# Nanobody variants against LptE from Burkholderiales

The target is the LPS-assembly lipoprotein LptE: MPGRRALMASLLAGAGLGACGFKLRGATELPFSRIALAGFAPHSPLAEELRRTLAHSAEVVASPAQAQVVLFALSDRRERSVVASTTAGQVRELTLRVRLEFKLATPGGRELIAPTELLLSRDMSYTETFALGKEYEEAQLMKAMQTDIVEQLMRRLAHVKGLAG

Starting nanobody, numbered sequentially along the chain: QVKLEESGGGLVQAGRSLRLSCAASEHKYPIIYIGWFRQAPGKERESVAVIEAADGSTSYADSVKGRFTISRDNAKKTLYLQMNSLKPEDTAVYYCAAFYSSSELPSSWGQGTQVTVSS

Co-folded model of the target and the binder:
Amino acid sequence: MPGRRALMASLLAGAGLGACGFKLRGATELPFSRIALAGFAPHSPLAEELRRTLAHSAEVVASPAQAQVVLFALSDRRERSVVASTTAGQVRELTLRVRLEFKLATPGGRELIAPTELLLSRDMSYTETFALGKEYEEAQLMKAMQTDIVEQLMRRLAHVKGLAG
Amino acid sequence: QVKLEESGGGLVQAGRSLRLSCAASEHKYPIIYIGWFRQAPGKERESVAVIEAADGSTSYADSVKGRFTISRDNAKKTLYLQMNSLKPEDTAVYYCAAFYSSSELPSSWGQGTQVTVSS
Repeated sequence: MPGRRALMASLLAGAGLGACGFKLRGATELPFSRIALAGFAPHSPLAEELRRTLAHSAEVVASPAQAQVVLFALSDRRERSVVASTTAGQVRELTLRVRLEFKLATPGGRELIAPTELLLSRDMSYTETFALGKEYEEAQLMKAMQTDIVEQLMRRLAHVKGLAG
Repeated sequence: QVKLEESGGGLVQAGRSLRLSCAASEHKYPIIYIGWFRQAPGKERESVAVIEAADGSTSYADSVKGRFTISRDNAKKTLYLQMNSLKPEDTAVYYCAAFYSSSELPSSWGQGTQVTVSS
């Protein structure tokens, strides 16, 4: 039988090849190891997703005084606008928006990212036959926009400069 | 914006105590948190202790936990920092500051008060 070293080398080579072309979405490398969130509402869905995503790459600390950076939520909103309706007032088209306005600073107040708005929108149309399915579709569109905003935010955090100062 | 004025700094022997005060003006914009910060010579300003506006919870830097206490008198519009068991490493200019929940307002900072702790 080939030695156990040959089997281990084959397994390592296979694992190495699989890992080389793969990037985990939640494995974004950050230039800091401790971050605090401030200004989010207690049960913000965006903040909950952001905490989970950050936890793959950094410690999310409760206390700004113990963080290396503080992410401030200046606005965190979900919006609906009726774009079209029938003459009887039935909704035919909505615009859905997820809006985050944020900044990043050191605990000592030095600004690392100036106030920045991330805004996504999606149009959604109704058919008369599936109103209940449209509530589910609306929730899925909002969730997808929220996830996209979290991903955009993670990319900005990954490129932060000036933390050594 | 709030106007902030610190007082109570000075020269003090290691192991002793000081209490800093920060007088705050009336303000109309929501604050995310308010707290004490310090800057030692040649170092970046750091957070010492903060009060979160939403629930009144307090947090402290590890270097001061157990020795410093932040408190607030809402009737007098005054923020305090009680500094016990002072060490030479606590020597710094101490600032109070407020951080707003508005993108159009920068944080407000006081002028600072010097604390010097001798051996």

All structures and changes in binding described here are predicted, and none has been measured.

## 1. Tyr33→Trp and Ser101→Leu

With Tyr33→Trp in CDR1 and Ser101→Leu in CDR3, computed binding goes down sharply. Trp33 keeps the tyrosine's contacts with target Ala38, Pro64 and Phe72 and adds Val70. Leu101 rests on target Gly39, whereas the serine only grazed Leu74. However, binder Ile32 loses target Ala38 and Gly39, and binder Glu44 loses its hydrogen bond to target Thr106. The larger side chains may displace their neighbours, though neither edit can be singled out. The starting design remains the current lead.

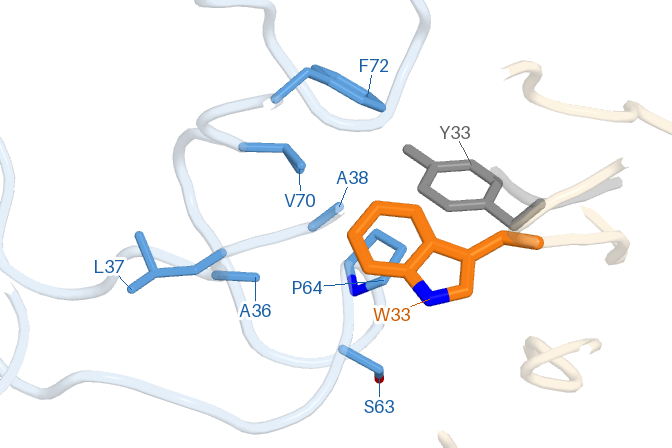
Tyr33→Trp near target Ala38, Pro64, Val70 and Phe72, with the old side chain in gray, the new one in orange and target residues in blue. Dashes in these pictures mark polar contacts in a single prediction; some don't hold up in repeat predictions, and the text doesn't count them.

## 2. Glu52→Phe

Glu52→Phe, in CDR2, is expected to reduce affinity greatly. The glutamate makes only glancing contact with target Ala62 and Pro64, and the variant cannot be placed reliably on the target. An aromatic ring could in principle suit a proline surface, but this version of the loop may not accommodate it. The edit is set aside.

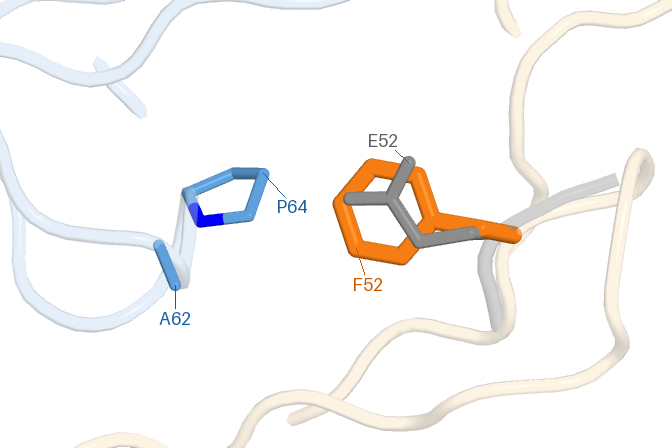
Glu52→Phe beside target Ala62 and Pro64, with the variant overlaid on the earlier design's pose.

## 3. Tyr100→Phe

Predicted affinity is lower with Tyr100→Phe, which removes a hydroxyl from CDR3. Either ring just brushes target Leu74, but the hydrogen bond from binder Glu44 to target Thr106 disappears. The local contacts do not explain this, and Tyr100 is retained.

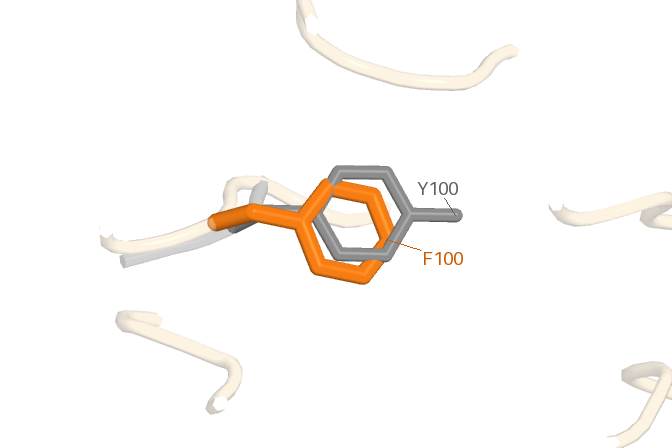
Tyr100→Phe, with no target residue close enough to be drawn.

## 4. Ile32→Phe and Tyr33→Ile

The variant combining Ile32→Phe and Tyr33→Ile ranks far lower. In the current lead, these CDR1 residues share target Ala38 and Phe72, with Ile32 also covering Gly39 and Tyr33 covering Pro64. Once the branched and aromatic side chains trade places, no dependable binding pose emerges. Both replacements are hydrophobic, which suggests that this patch also selects for shape. Neither is kept.

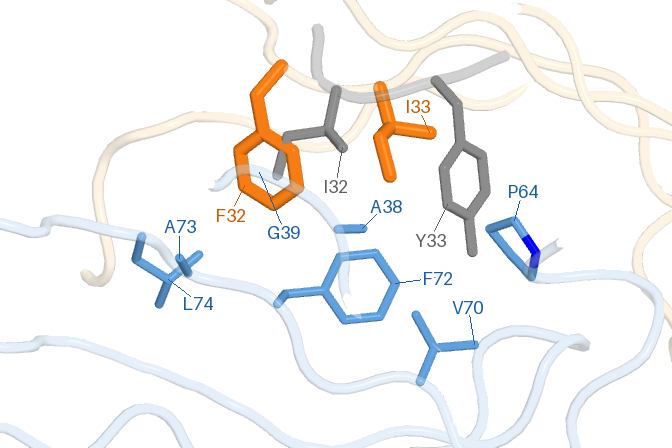
Ile32→Phe and Tyr33→Ile near target Ala38, Gly39, Pro64 and Phe72.

## 5. Glu52→Asp and Tyr100→His

Together, Glu52→Asp and Tyr100→His are expected to hurt binding severely. The first shortens an acidic side chain at the edge of target Ala62 and Pro64, and the second puts a smaller, more polar ring near target Leu74. The variant's placement is uncertain, and the slight original contacts do not account for so large a loss. The current lead is unchanged.

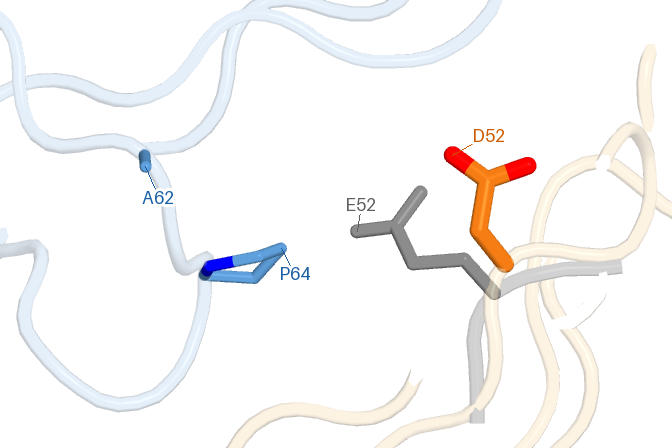
Glu52→Asp beside target Ala62 and Pro64.

## 6. Ser59→Ile and Tyr100→Asp

Computed binding falls steeply when Ser59→Ile is paired with Tyr100→Asp. Ser59, in CDR2, lies against target Ser63 and hydrogen-bonds to it, which an isoleucine side chain cannot do. Asp100 replaces an aromatic ring with a charge near target Leu74. Either change could underlie the lack of a well-defined complex, and both are dropped.

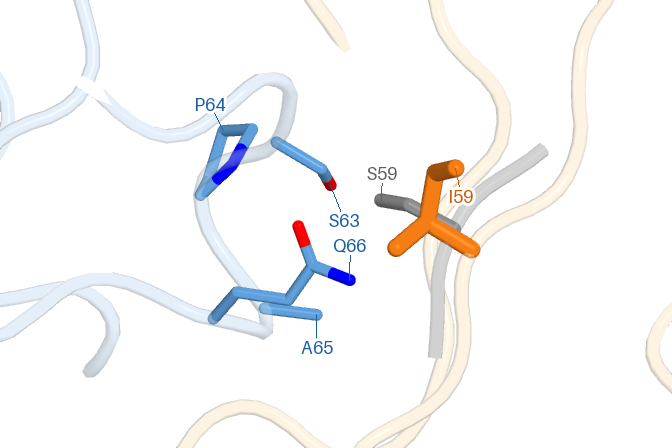
Ser59→Ile near target Ser63, Pro64, Ala65 and Gln66.

## 7. Tyr33→Phe

On its own, Tyr33→Phe gives a much lower predicted affinity. Phenylalanine retains the ring that lies against target Ala38, Pro64 and Phe72, yet the variant has no trustworthy pose. The hydroxyl therefore seems to matter, although no hydrogen bond to the target is modelled that would explain why. Tyr33 stays.

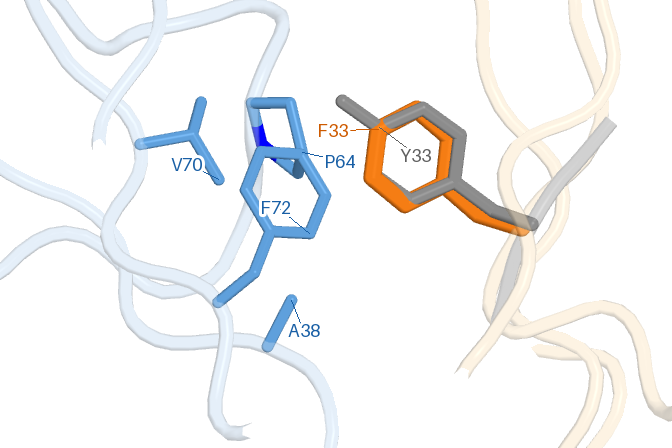
Tyr33→Phe among target Ala38, Pro64, Val70 and Phe72.

## 8. Ser101→Lys and Ser103→Pro

With Ser101→Lys and Ser103→Pro in CDR3, computed binding goes up. Where Ser101 only skimmed target Leu74, the lysine lies along it and hydrogen-bonds to the backbone of target Gly39. Pro103 gives up the serine's hydrogen bond to target Glu101 and instead nestles against target Leu74 and Pro115. Binder Pro106 also gains contact with target Lys103.

Lysine offers a hydrocarbon stem and a polar tip, while proline adds nonpolar surface and may stiffen the loop. Better coverage of Leu74 plausibly contributes, but the credit cannot be divided between the edits. This variant becomes the current lead.

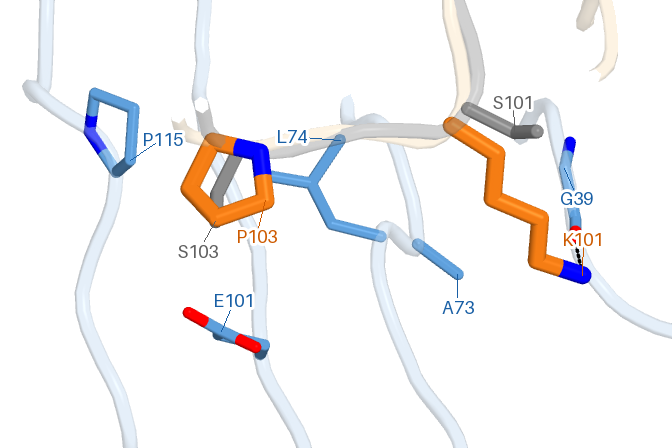
Ser101→Lys and Ser103→Pro near target Gly39, Ala73, Leu74, Glu101 and Pro115.

## 9. Ile32→Ser

Ile32→Ser ranks far below the current lead. The isoleucine covers target Ala38, Gly39 and Phe72, and with serine the complex is no longer predicted with confidence. A small polar side chain probably leaves this nonpolar patch underfilled, so Ile32 is kept.

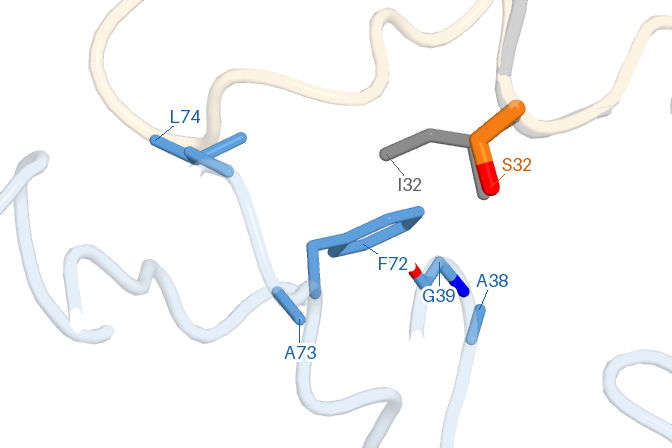
Ile32→Ser near target Ala38, Gly39 and Phe72, with the variant overlaid on the earlier design's pose.

## 10. Val50→Lys and Tyr100→Leu

A large reduction in affinity is expected from Val50→Lys with Tyr100→Leu. Val50, in CDR2, sits against target Pro64, where a long, charged side chain may fit poorly. Leu100 removes the aromatic ring near target Leu74. With no reliable pose, the two effects cannot be separated, and neither edit is carried forward.

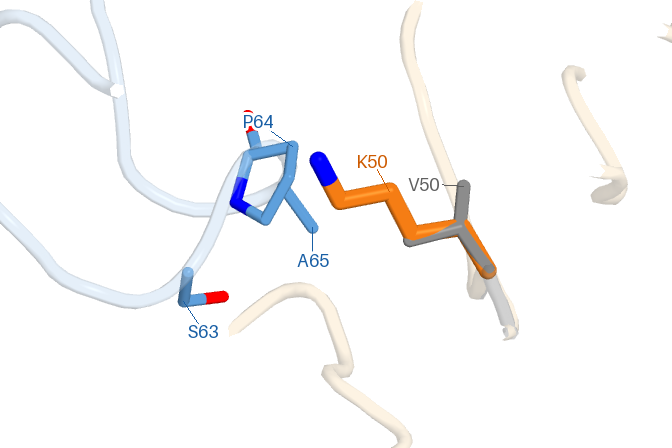
Val50→Lys near target Ser63, Pro64 and Ala65, with the variant overlaid on the earlier design's pose.

## 11. Ile32→Leu and Tyr100→Trp

Predicted affinity is far lower for Ile32→Leu combined with Tyr100→Trp. Leucine matches isoleucine in size but branches differently, which could disturb the fit to target Ala38, Gly39 and Phe72. Tryptophan enlarges a residue that has little contact with target Leu74. Although both edits are conservative, the binding pose becomes uncertain, and the current lead stands.

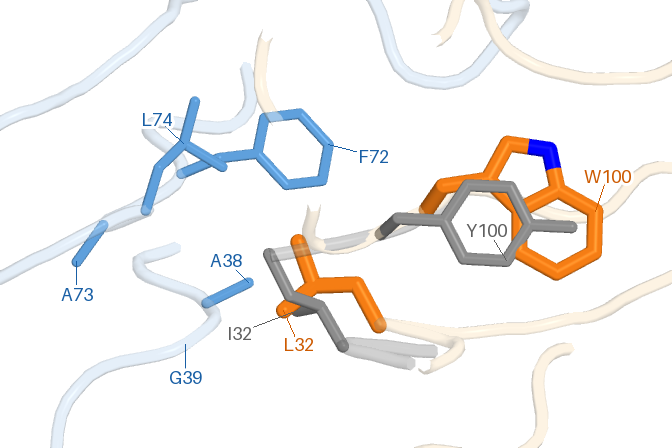
Ile32→Leu and Tyr100→Trp, shown with target Ala38, Gly39, Phe72, Ala73 and Leu74.

## 12. Phe99→Tyr and Lys101→Asn

The CDR3 edits Phe99→Tyr and Lys101→Asn send computed binding down markedly. Tyr99 keeps target Phe72 but loses Gly109. The shorter Asn101 lacks the lysine's hydrogen bond and only grazes target Gly39, Ala73 and Leu74. Elsewhere, binder Ile32, Ser47 and Val50 lose contact with target Phe72, Ala65 and Pro64, respectively, suggesting that the whole interface loosens. Both edits are discarded.

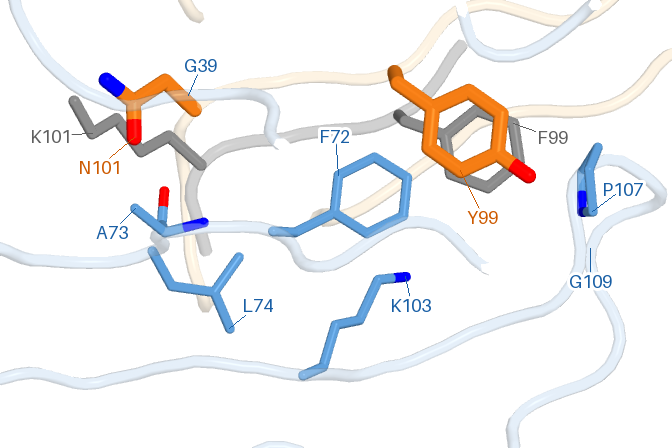
Phe99→Tyr and Lys101→Asn near target Gly39, Phe72, Leu74 and Gly109.

## 13. Ala53→Gly

Ala53→Gly, in CDR2, is expected to enhance affinity. Neither residue touches the target consistently, and the only contact change is that binder Phe99 loses target Gly109, so the contacts do not explain the gain. Glycine permits more backbone conformations and may let the loop settle more favorably. The edit joins Lys101 and Pro103 in the current lead.

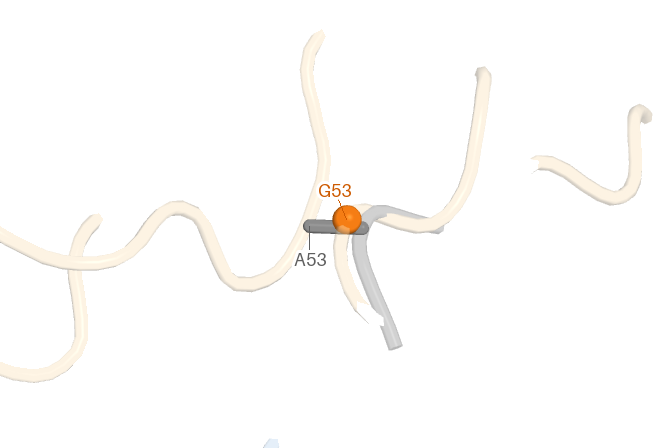
Ala53→Gly, with no target residue near enough to be shown.

## 14. Ser59→Arg

Ser59→Arg leaves predicted affinity essentially unchanged. The serine's hydrogen bond to target Ser63 gives way to packing of the arginine against the same residue. One interaction may offset the other, and the bond appears dispensable in this setting. The current lead keeps Ser59.

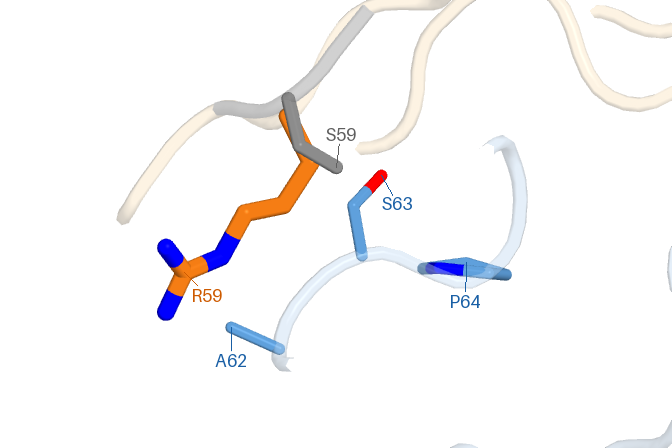
Ser59→Arg beside target Ala62, Ser63 and Pro64.

## 15. Glu52→Phe

Applied to the current lead, Glu52→Phe ranks higher. The glutamate has no persistent target contact here, whereas the phenylalanine rests on target Pro64, a favorable pairing of aromatic and proline rings. Binder Ser59 again packs against target Ser63, binder Phe99 regains target Gly109, and binder Lys101 adds a hydrogen bond to the backbone of target Ala73. Binder Pro106 loses target Lys103.

The same edit sharply lowers computed binding in variant 2, which lacks Gly53, Lys101 and Pro103. The adjacent glycine may help accommodate the ring, or the altered CDR3 may steady the complex, but no variant distinguishes these possibilities. Phe52 is kept.

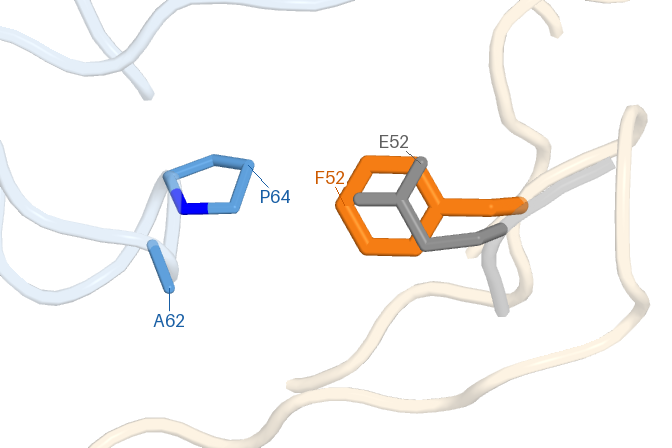
Glu52→Phe beside target Ala62 and Pro64.

## The final design

Variant 15 is the best overall, carrying Glu52→Phe, Ala53→Gly, Ser101→Lys and Ser103→Pro. Its predicted affinity is far higher than that of the starting design, and its interface is modelled with confidence.

Final sequence: QVKLEESGGGLVQAGRSLRLSCAASEHKYPIIYIGWFRQAPGKERESVAVIFGADGSTSYADSVKGRFTISRDNAKKTLYLQMNSLKPEDTAVYYCAAFYKSPELPSSWGQGTQVTVSS

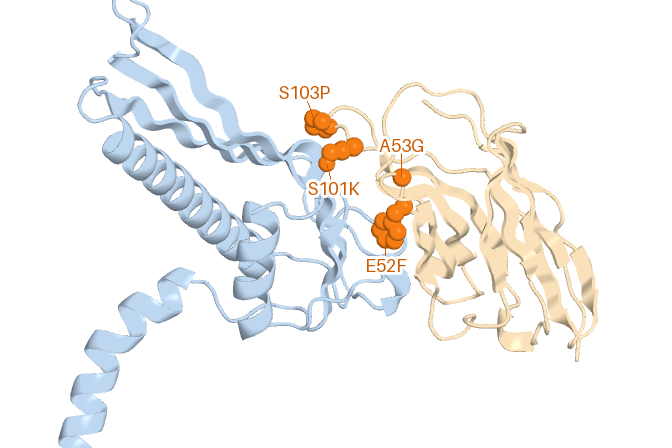
The final complex, with the target in pale blue, the binder in pale orange and side chains that differ from the start as orange spheres.

## What the predictions favor

The predictions favor close nonpolar coverage of target Ala38, Gly39, Pro64 and Phe72. The binder supplies it through branched Ile32 and Val50 and aromatic Tyr33, Phe52 and Phe99, with Phe52 favored only in the design already carrying Gly53, Lys101 and Pro103. Around target Leu74, they favor a long hydrogen-bond donor at binder position 101, reaching the backbone of target Gly39 and Ala73, together with proline at position 103.

Polar contacts complete the modelled interface. Binder Ser59 hydrogen-bonds to target Ser63, though arginine serves about as well. In the untested framework, Glu44 engages target Thr106 and Arg110, Arg45 the backbone of Gly108, and Asp62 the target's Gln66, while Ser47 and Trp109 add packing.

The predictions argue against a small polar residue at binder position 32 and against removing the hydroxyl of Tyr33 or Tyr100, even though Tyr100 makes little target contact. Other replacements at these positions, a charge at 50, and Tyr99 with Asn101 also fare poorly, but only as parts of paired edits, so their individual costs remain uncertain.